Interviewer: A glutamate sits among nonpolar side chains on a helix of our target, a DUF3232 domain-containing protein from Gemmiger.

The target sequence is: MTNIEKIKQLAGAVDTDLQEEVESVIINAGKYVAAVTTMECAALNLQNRKGEDYRSEVSRTDTARSRVHNAFIDSVNFANKLADSFGTEKIYTGGPERRDYGDFAFAIVKEIYDNRQ

The starting 72-residue minibinder is: MTKPELFEGPVKLFELIRKQRDEAEEKAEKEGFSEDERNEELAKVGKKHKKNVKKLNKDFKEKLEQYLKERQ

Structure prediction before any mutation:
């Protein structure tokens, strides 16, 4: 099963009031990819380097990325607990590092775009 | 598929930005750019995509929410 299929299977298995919590994994994956892309773009704009402007922009986008990173990790871990409780396959069994979860977010988002063809 | 522009989502834009960053770094190395010249070349890539990143990320977020609600 693809990552999206596992997530949708879990969303179908949980109580109705928990479906949004499961689906938040996909939404947070999208937010994370967007935040990383925004931060990458901000870091490239060195022409605004009157010190404070550059540091402020990079710091702001990195803070936003970090918050979404945490939200994504939390949603994945909660969804795995729900999978255990509702008897479906865990949605994530990869590595424990923040980077590993980030790679998972990218994989989810890539599946949506690659598989729509 | 009636919305092909949505397939150019944040992952594709991220990959494009990184590719153009790498091309700018390679140009800077080949042509012996100073640090300021290198930073200028990188900033061209950043400026080029600033609005694209904001717009596409917003459209992608809305697309994902719609995709999940349709539950196909």
């Amino acid at each position: 099963m693809t990552n999206i299929e596992k997530i949708k299977q879990l969303a179908g298995a949980v109580d109705t009031d928990l479906q949004e919590e499961v689906e938040s994994v996909i939404i947070n994956a999208g937010k994370y990819v967007a935040a990383v892309t925004t931060m990458e773009c901000a870091a490239l704009n060195l022409q605004n380097r009157k010190g404070e402007d550059y540091r402020s922009e990079v710091s702001r986008t990195d803070t936003a990325r970090s918050r979404v990173h945490n939200a994504f990790i939390d949603s994945v871990n909660f969804a795995n607990k729900l999978a255990d409780s509702f008897g479906t396959e865990k949605i994530y069994t990869g590595g424990p590092e923040r980077r590993d979860y980030g790679d998972f977010a990218f994989a989810i988002v890539k599946e949506i775009y690659d598989n729509r063809q | 598929m009636t919305k092909p522009e949505l397939f150019e989502g944040p992952v594709k834009l991220f990959e494009l930005i990184r590719k153009q960053r790498d091309e700018a770094e390679e140009k800077a190395e080949k042509e012996g750019f100073s640090e300021d010249e290198r930073n200028e070349e990188l900033a061209k890539v950043g400026k080029k995509h600033k609005k694209n990143v904001k717009k596409l990320n917003k459209d992608f977020k809305e697309k994902l929410e719609q995709y999940l609600k349709e539950r196909q």

What are we judging?

Designer: Every structure and outcome here is a computed prediction, not a laboratory measurement. Each trial modifies the reference, the best design so far, and is compared with it.

Interviewer: How do Gly46Arg and Leu68Asn, in the binder's second helix, affect the favourability of binding?

Designer: It is predicted to go down. Gly46 grazes target Cys41 and Leu44, and Leu68 rests against target Glu23 and Ile27. The variant has no reliable placement. Crowding or lost packing could be responsible.

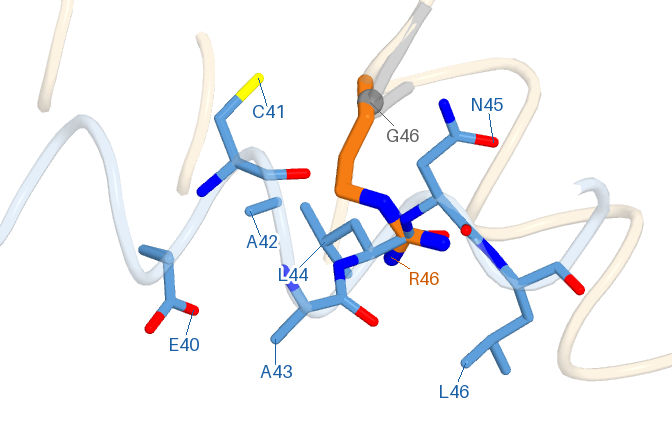
Gly46Arg is overlaid on the earlier pose near target Cys41 and Leu44, with the old side chain gray, the new orange and target residues blue. Throughout, dashed lines are the polar contacts of just the one model drawn; the discussion ignores those that don't recur across predictions.

Interviewer: What is the effect of Lys47Glu with Leu56Glu?

Designer: Positive, as modelled, so both enter the reference. Position 47 goes from brushing target Asn45 to making a backbone hydrogen bond with it. Position 56, previously without a steady partner, just reaches target Tyr113. Neither replacement can take sole credit.

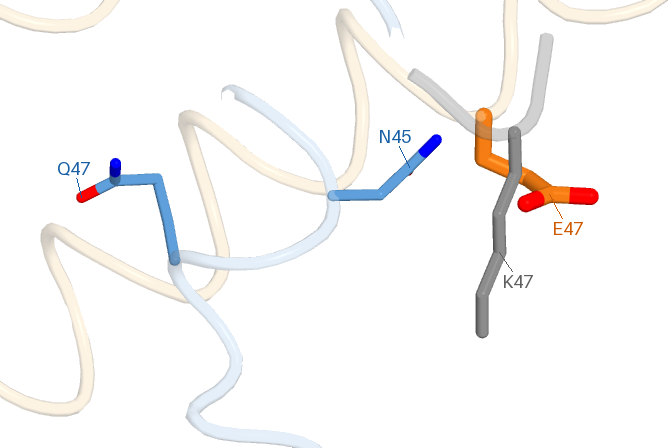
Lys47Glu is shown with target Asn45 and Gln47.

Interviewer: Would a variant with Val45Met, Phe60Leu and Arg71Ala bind less well than the reference?

Designer: No, it is expected to bind about as well, and ties leave the reference unchanged. Met45 loosens contact with target Leu44, and Ala71 loses a salt bridge to target Glu23. New bonds, including a backbone hydrogen bond from Leu60 to target Tyr113, may compensate.

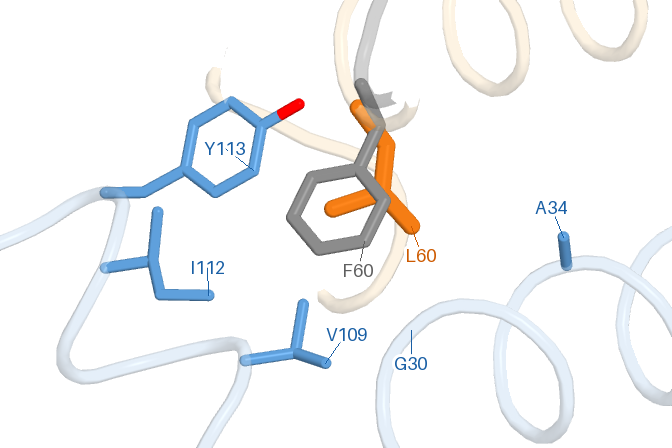
Phe60Leu is shown with target Gly30, Val109 and Tyr113.

Interviewer: What happens to favourability with Ala43Leu and Gly46Leu?

Designer: It falls sharply in the prediction. Ala43 lies against target Asn48 and Gly46 skims target Cys41, Leu44 and Asn45, but with two leucines no dependable pose emerges. This stretch probably lacks room for them.

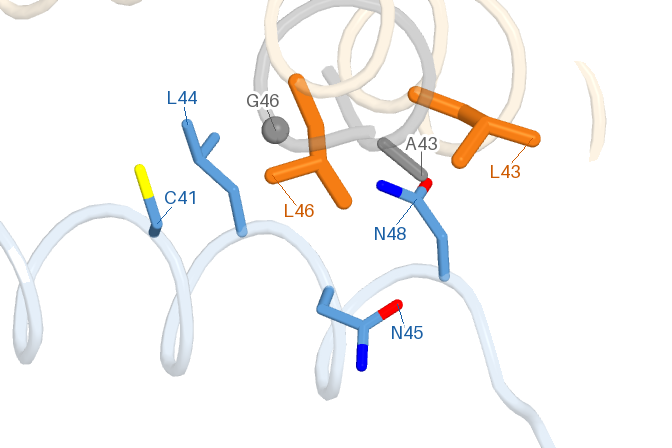
Gly46Leu and Ala43Leu appear with target Cys41, Leu44, Asn45 and Asn48.

Interviewer: What is the effect of Lys12Met with Glu40Ala?

Designer: Neutral, by prediction. Met12, in the first helix, removes a positive charge near target Lys110 but finds no lasting contact. Binder position 40 only grazes target Asn48 either way.

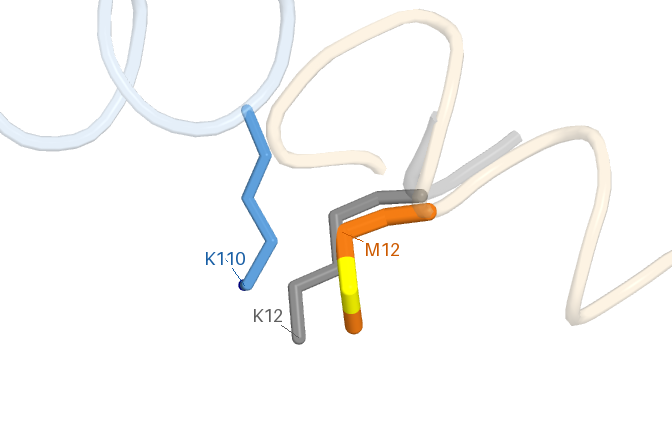
Lys12Met is shown with target Lys110.

Interviewer: Would Asn39Thr weaken binding?

Designer: No, computed binding is about the same. Threonine, also small and polar, preserves the hydrogen bond to the backbone of target Gln47, and adds contact with target Asn48.

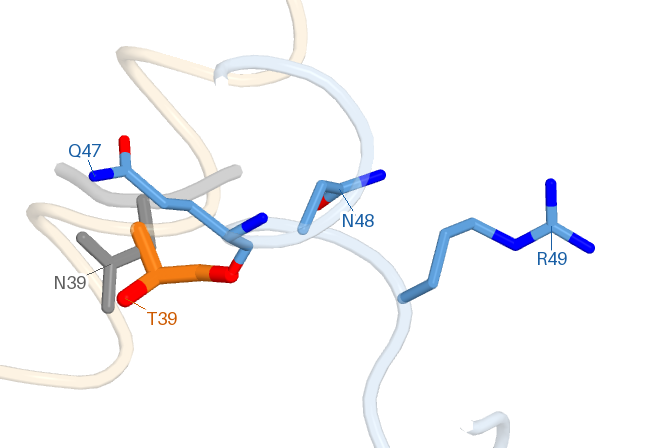
Asn39Thr appears with target Gln47, Asn48 and Arg49.

Interviewer: How does favourability respond to Glu40Ala, Leu64Ile and Arg71Lys?

Designer: It is essentially unaffected in the model. Ala40 stays marginal, and Ile64 trades packing against target Ile27 for glancing contacts. Lys71, still positive, keeps the salt bridge to target Glu23.

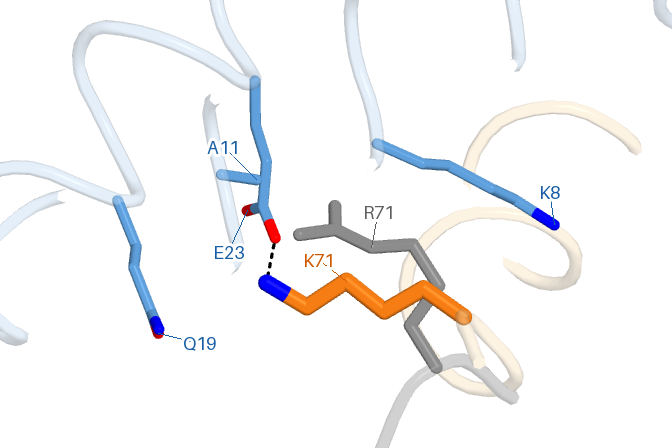
Arg71Lys is shown with target Lys8 and Glu23.

Interviewer: And Gly9Met?

Designer: Negative, as predicted. Gly9 hardly reaches target Tyr113, whereas methionine lies against it and target Lys110. Binder Arg71 loses contact with target Lys8, but the contacts don't clearly explain the decline.

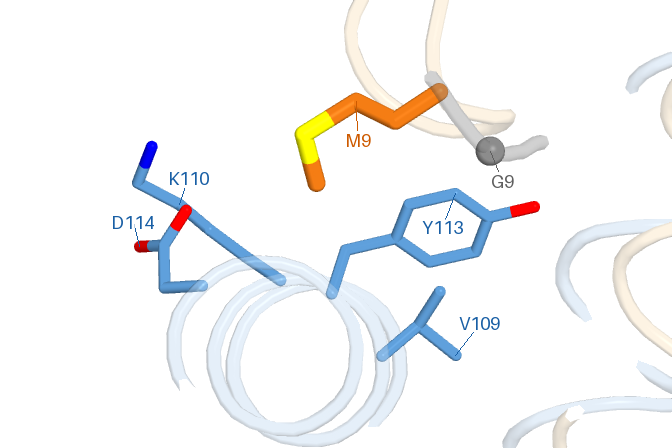
Gly9Met appears with target Lys110 and Tyr113.

Interviewer: Would the Leu42Gln variant bind less well?

Designer: No, about as well, according to the model. Glutamine keeps leucine's contacts with target Leu44 and Gln47, suggesting that this spot by the target's loop tolerates polarity.

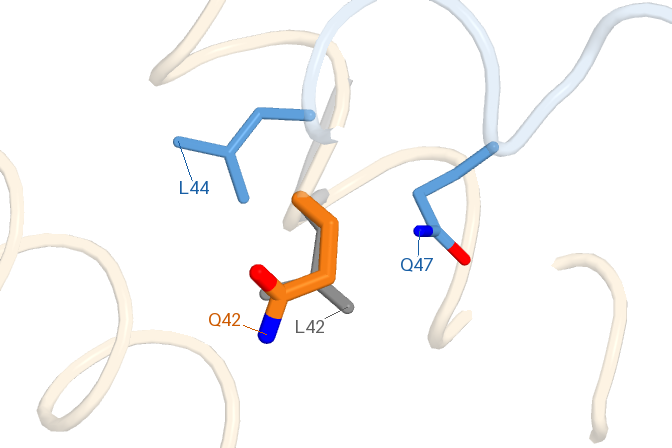
Leu42Gln is shown with target Leu44 and Gln47.

Interviewer: How is favourability affected by Arg21Leu?

Designer: It is predicted to drop steeply. From the first helix, Arg21 forms a salt bridge with target Glu40, the glutamate you mention, and leans on target Leu44. With leucine, the binder has no convincing placement. Losing both charge and reach plausibly removes an anchor.

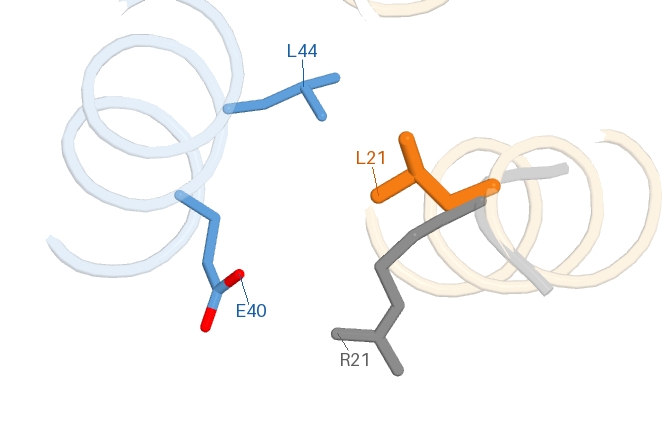
Arg21Leu appears with target Glu40 and Leu44.

Interviewer: What is the effect of Phe7Leu, Phe14His and Ala43Ser together?

Designer: Positive, in the prediction, and all three are carried forward. Position 7 has no steady contact before or after. His14 gives up packing against target Val36 and Thr37, keeps target Phe106, and hydrogen-bonds to target Glu40, whose salt bridge passes from binder Arg21 to Arg18.

Where Ala43 rests on target Asn48, Ser43 hydrogen-bonds to the backbone of target Leu44, Leu46 and Gln47. A compact hydroxyl suits exposed backbone, though the replacements' contributions can't be separated.

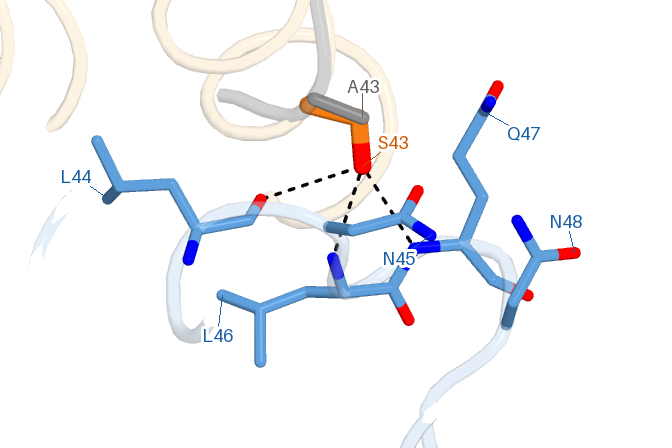
Ala43Ser is shown with target Leu44 through Asn48.

Interviewer: Would Leu68Arg make the design bind less well?

Designer: No, it is expected to bind far better, and becomes the reference. Leucine's contact with target Ile27 disappears and arginine sits near the like charge of target Lys31, so local chemistry doesn't explain it. However, the binder shifts: Lys3 gains a salt bridge with target Glu23 and packing against target Ile26, while Pro4 meets target Ile112. The benefit may come from engaging the start of the first helix.

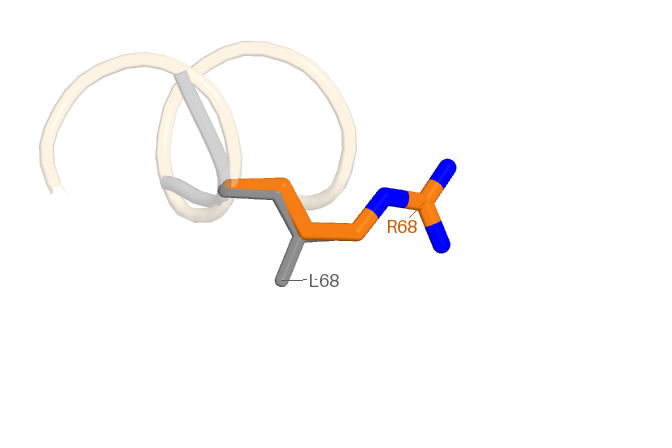
Leu68Arg is shown with the old binder overlaid on the new pose and no target residue near enough to draw.

Interviewer: What do Glu15Asp, Leu42Met and Glu47Lys do to favourability?

Designer: It goes far down, as computed. The shorter Asp15 loses a salt bridge to target Lys110, and reversing the charge at 47 loses another to target Arg49. Met42 still touches target Leu44. The binder also moves, undoing those Lys3 and Pro4 contacts. Any of these losses could contribute.

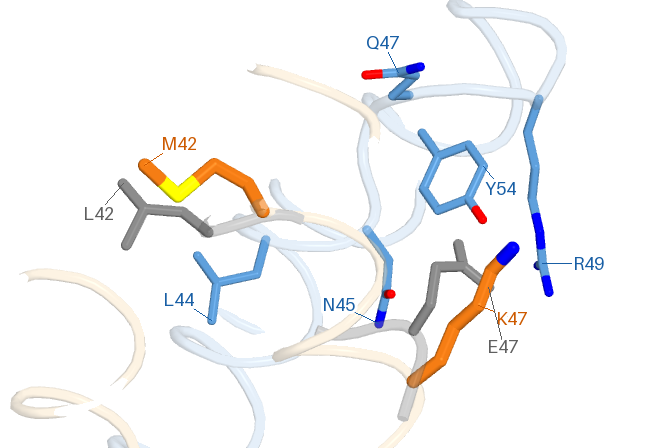
Glu47Lys and Leu42Met appear with target Leu44, Asn45 and Arg49.

Interviewer: What does Glu56Leu do?

Designer: Positive is the prediction, so the original leucine returns to the reference. Glu56 has no stable partner, while Leu56 nestles against target Ala34 and Thr37. It lacks those contacts in the starting design, so the shifted pose probably brings their methyl groups within reach.

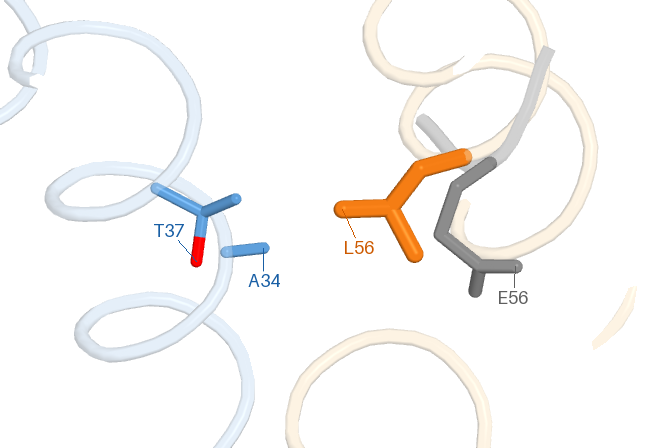
Glu56Leu is shown with target Ala34 and Thr37.

Interviewer: Would the His14Gln variant bind less well?

Designer: Yes, far less well in the model. Glutamine keeps the hydrogen bond to target Glu40 and contact with target Phe106, but loses target Thr37. Binder Lys3 and Leu7 lose contacts too. The flat ring, which phenylalanine also has, may help seat the helix.

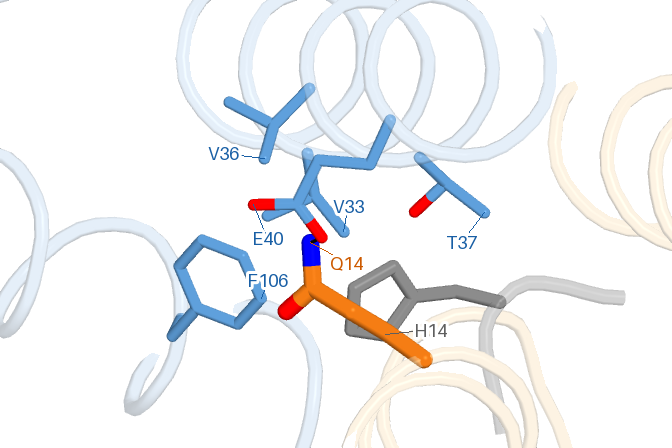
His14Gln appears with target Thr37, Glu40 and Phe106.

Interviewer: How does favourability change with Val45Ile, Glu47Pro and Phe60Leu?

Designer: Predicted favourability drops greatly. Ile45 keeps target Leu44, and Pro47 presses closer to target Asn45, though proline can disrupt a helix. Leu60 leaves target Lys31 for target Val109 and Tyr113, and the binder shifts, losing Lys3 and Pro4 contacts. Phe60Leu also appears in an earlier tie, so proline is a plausible but unproven cause.

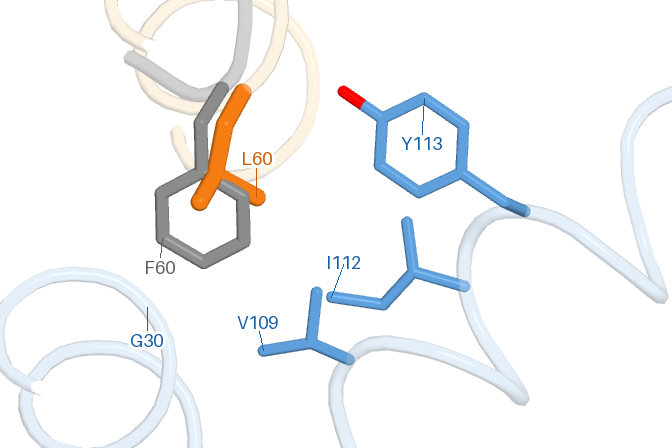
Phe60Leu is shown near target Gly30, Val109 and Tyr113, with the old binder overlaid on the new pose.

Interviewer: Which design comes out best overall?

Designer: The one carrying Phe7Leu, Phe14His, Ala43Ser, Lys47Glu and Leu68Arg. It is predicted to bind far better than the start, with a confidently modelled interface.

Its sequence is: MTKPELLEGPVKLHELIRKQRDEAEEKAEKEGFSEDERNEELSKVGEKHKKNVKKLNKDFKEKLEQYRKERQ

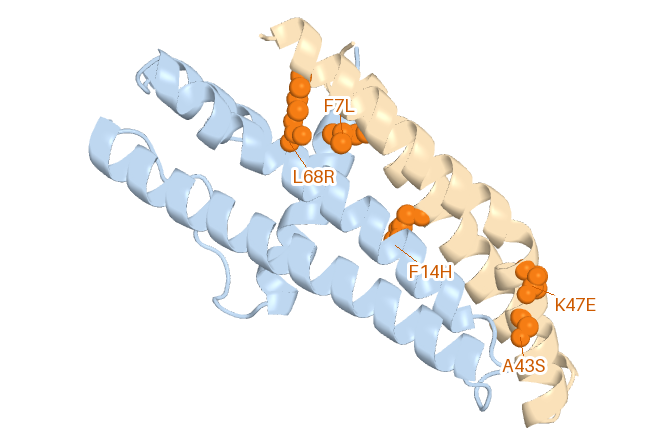
The final complex shows the target in pale blue and the binder in pale orange, with side chains that differ from the start as orange spheres.

Interviewer: So what does this target want from a binder?

Designer: The predictions favor a first helix engaged from its very beginning. Binder Lys3 pairs with target Glu23, the nonpolar Pro4, Leu7 and Val11 cover the target's Val109, Ile112 and Tyr113 patch, and Glu15 reaches target Lys110. Around target Glu40 and Leu44, they favor a hydrogen-bonding ring at binder position 14 and arginines at 18 and 21.

On the second helix, they favor small residues facing the target's loop, namely Ser43 and Gly46, with glutamate at 47. Nonpolar Leu56, Phe60 and Leu64 lie along the target's helix, and Arg68 appears to help indirectly, through the pose.

They disfavor leucine at binder position 21, glutamine at 14 and methionine at 9. Bulk at 43 and 46, aspartate at 15, and lysine or proline at 47 also look worth avoiding, although that evidence comes only from combined replacements.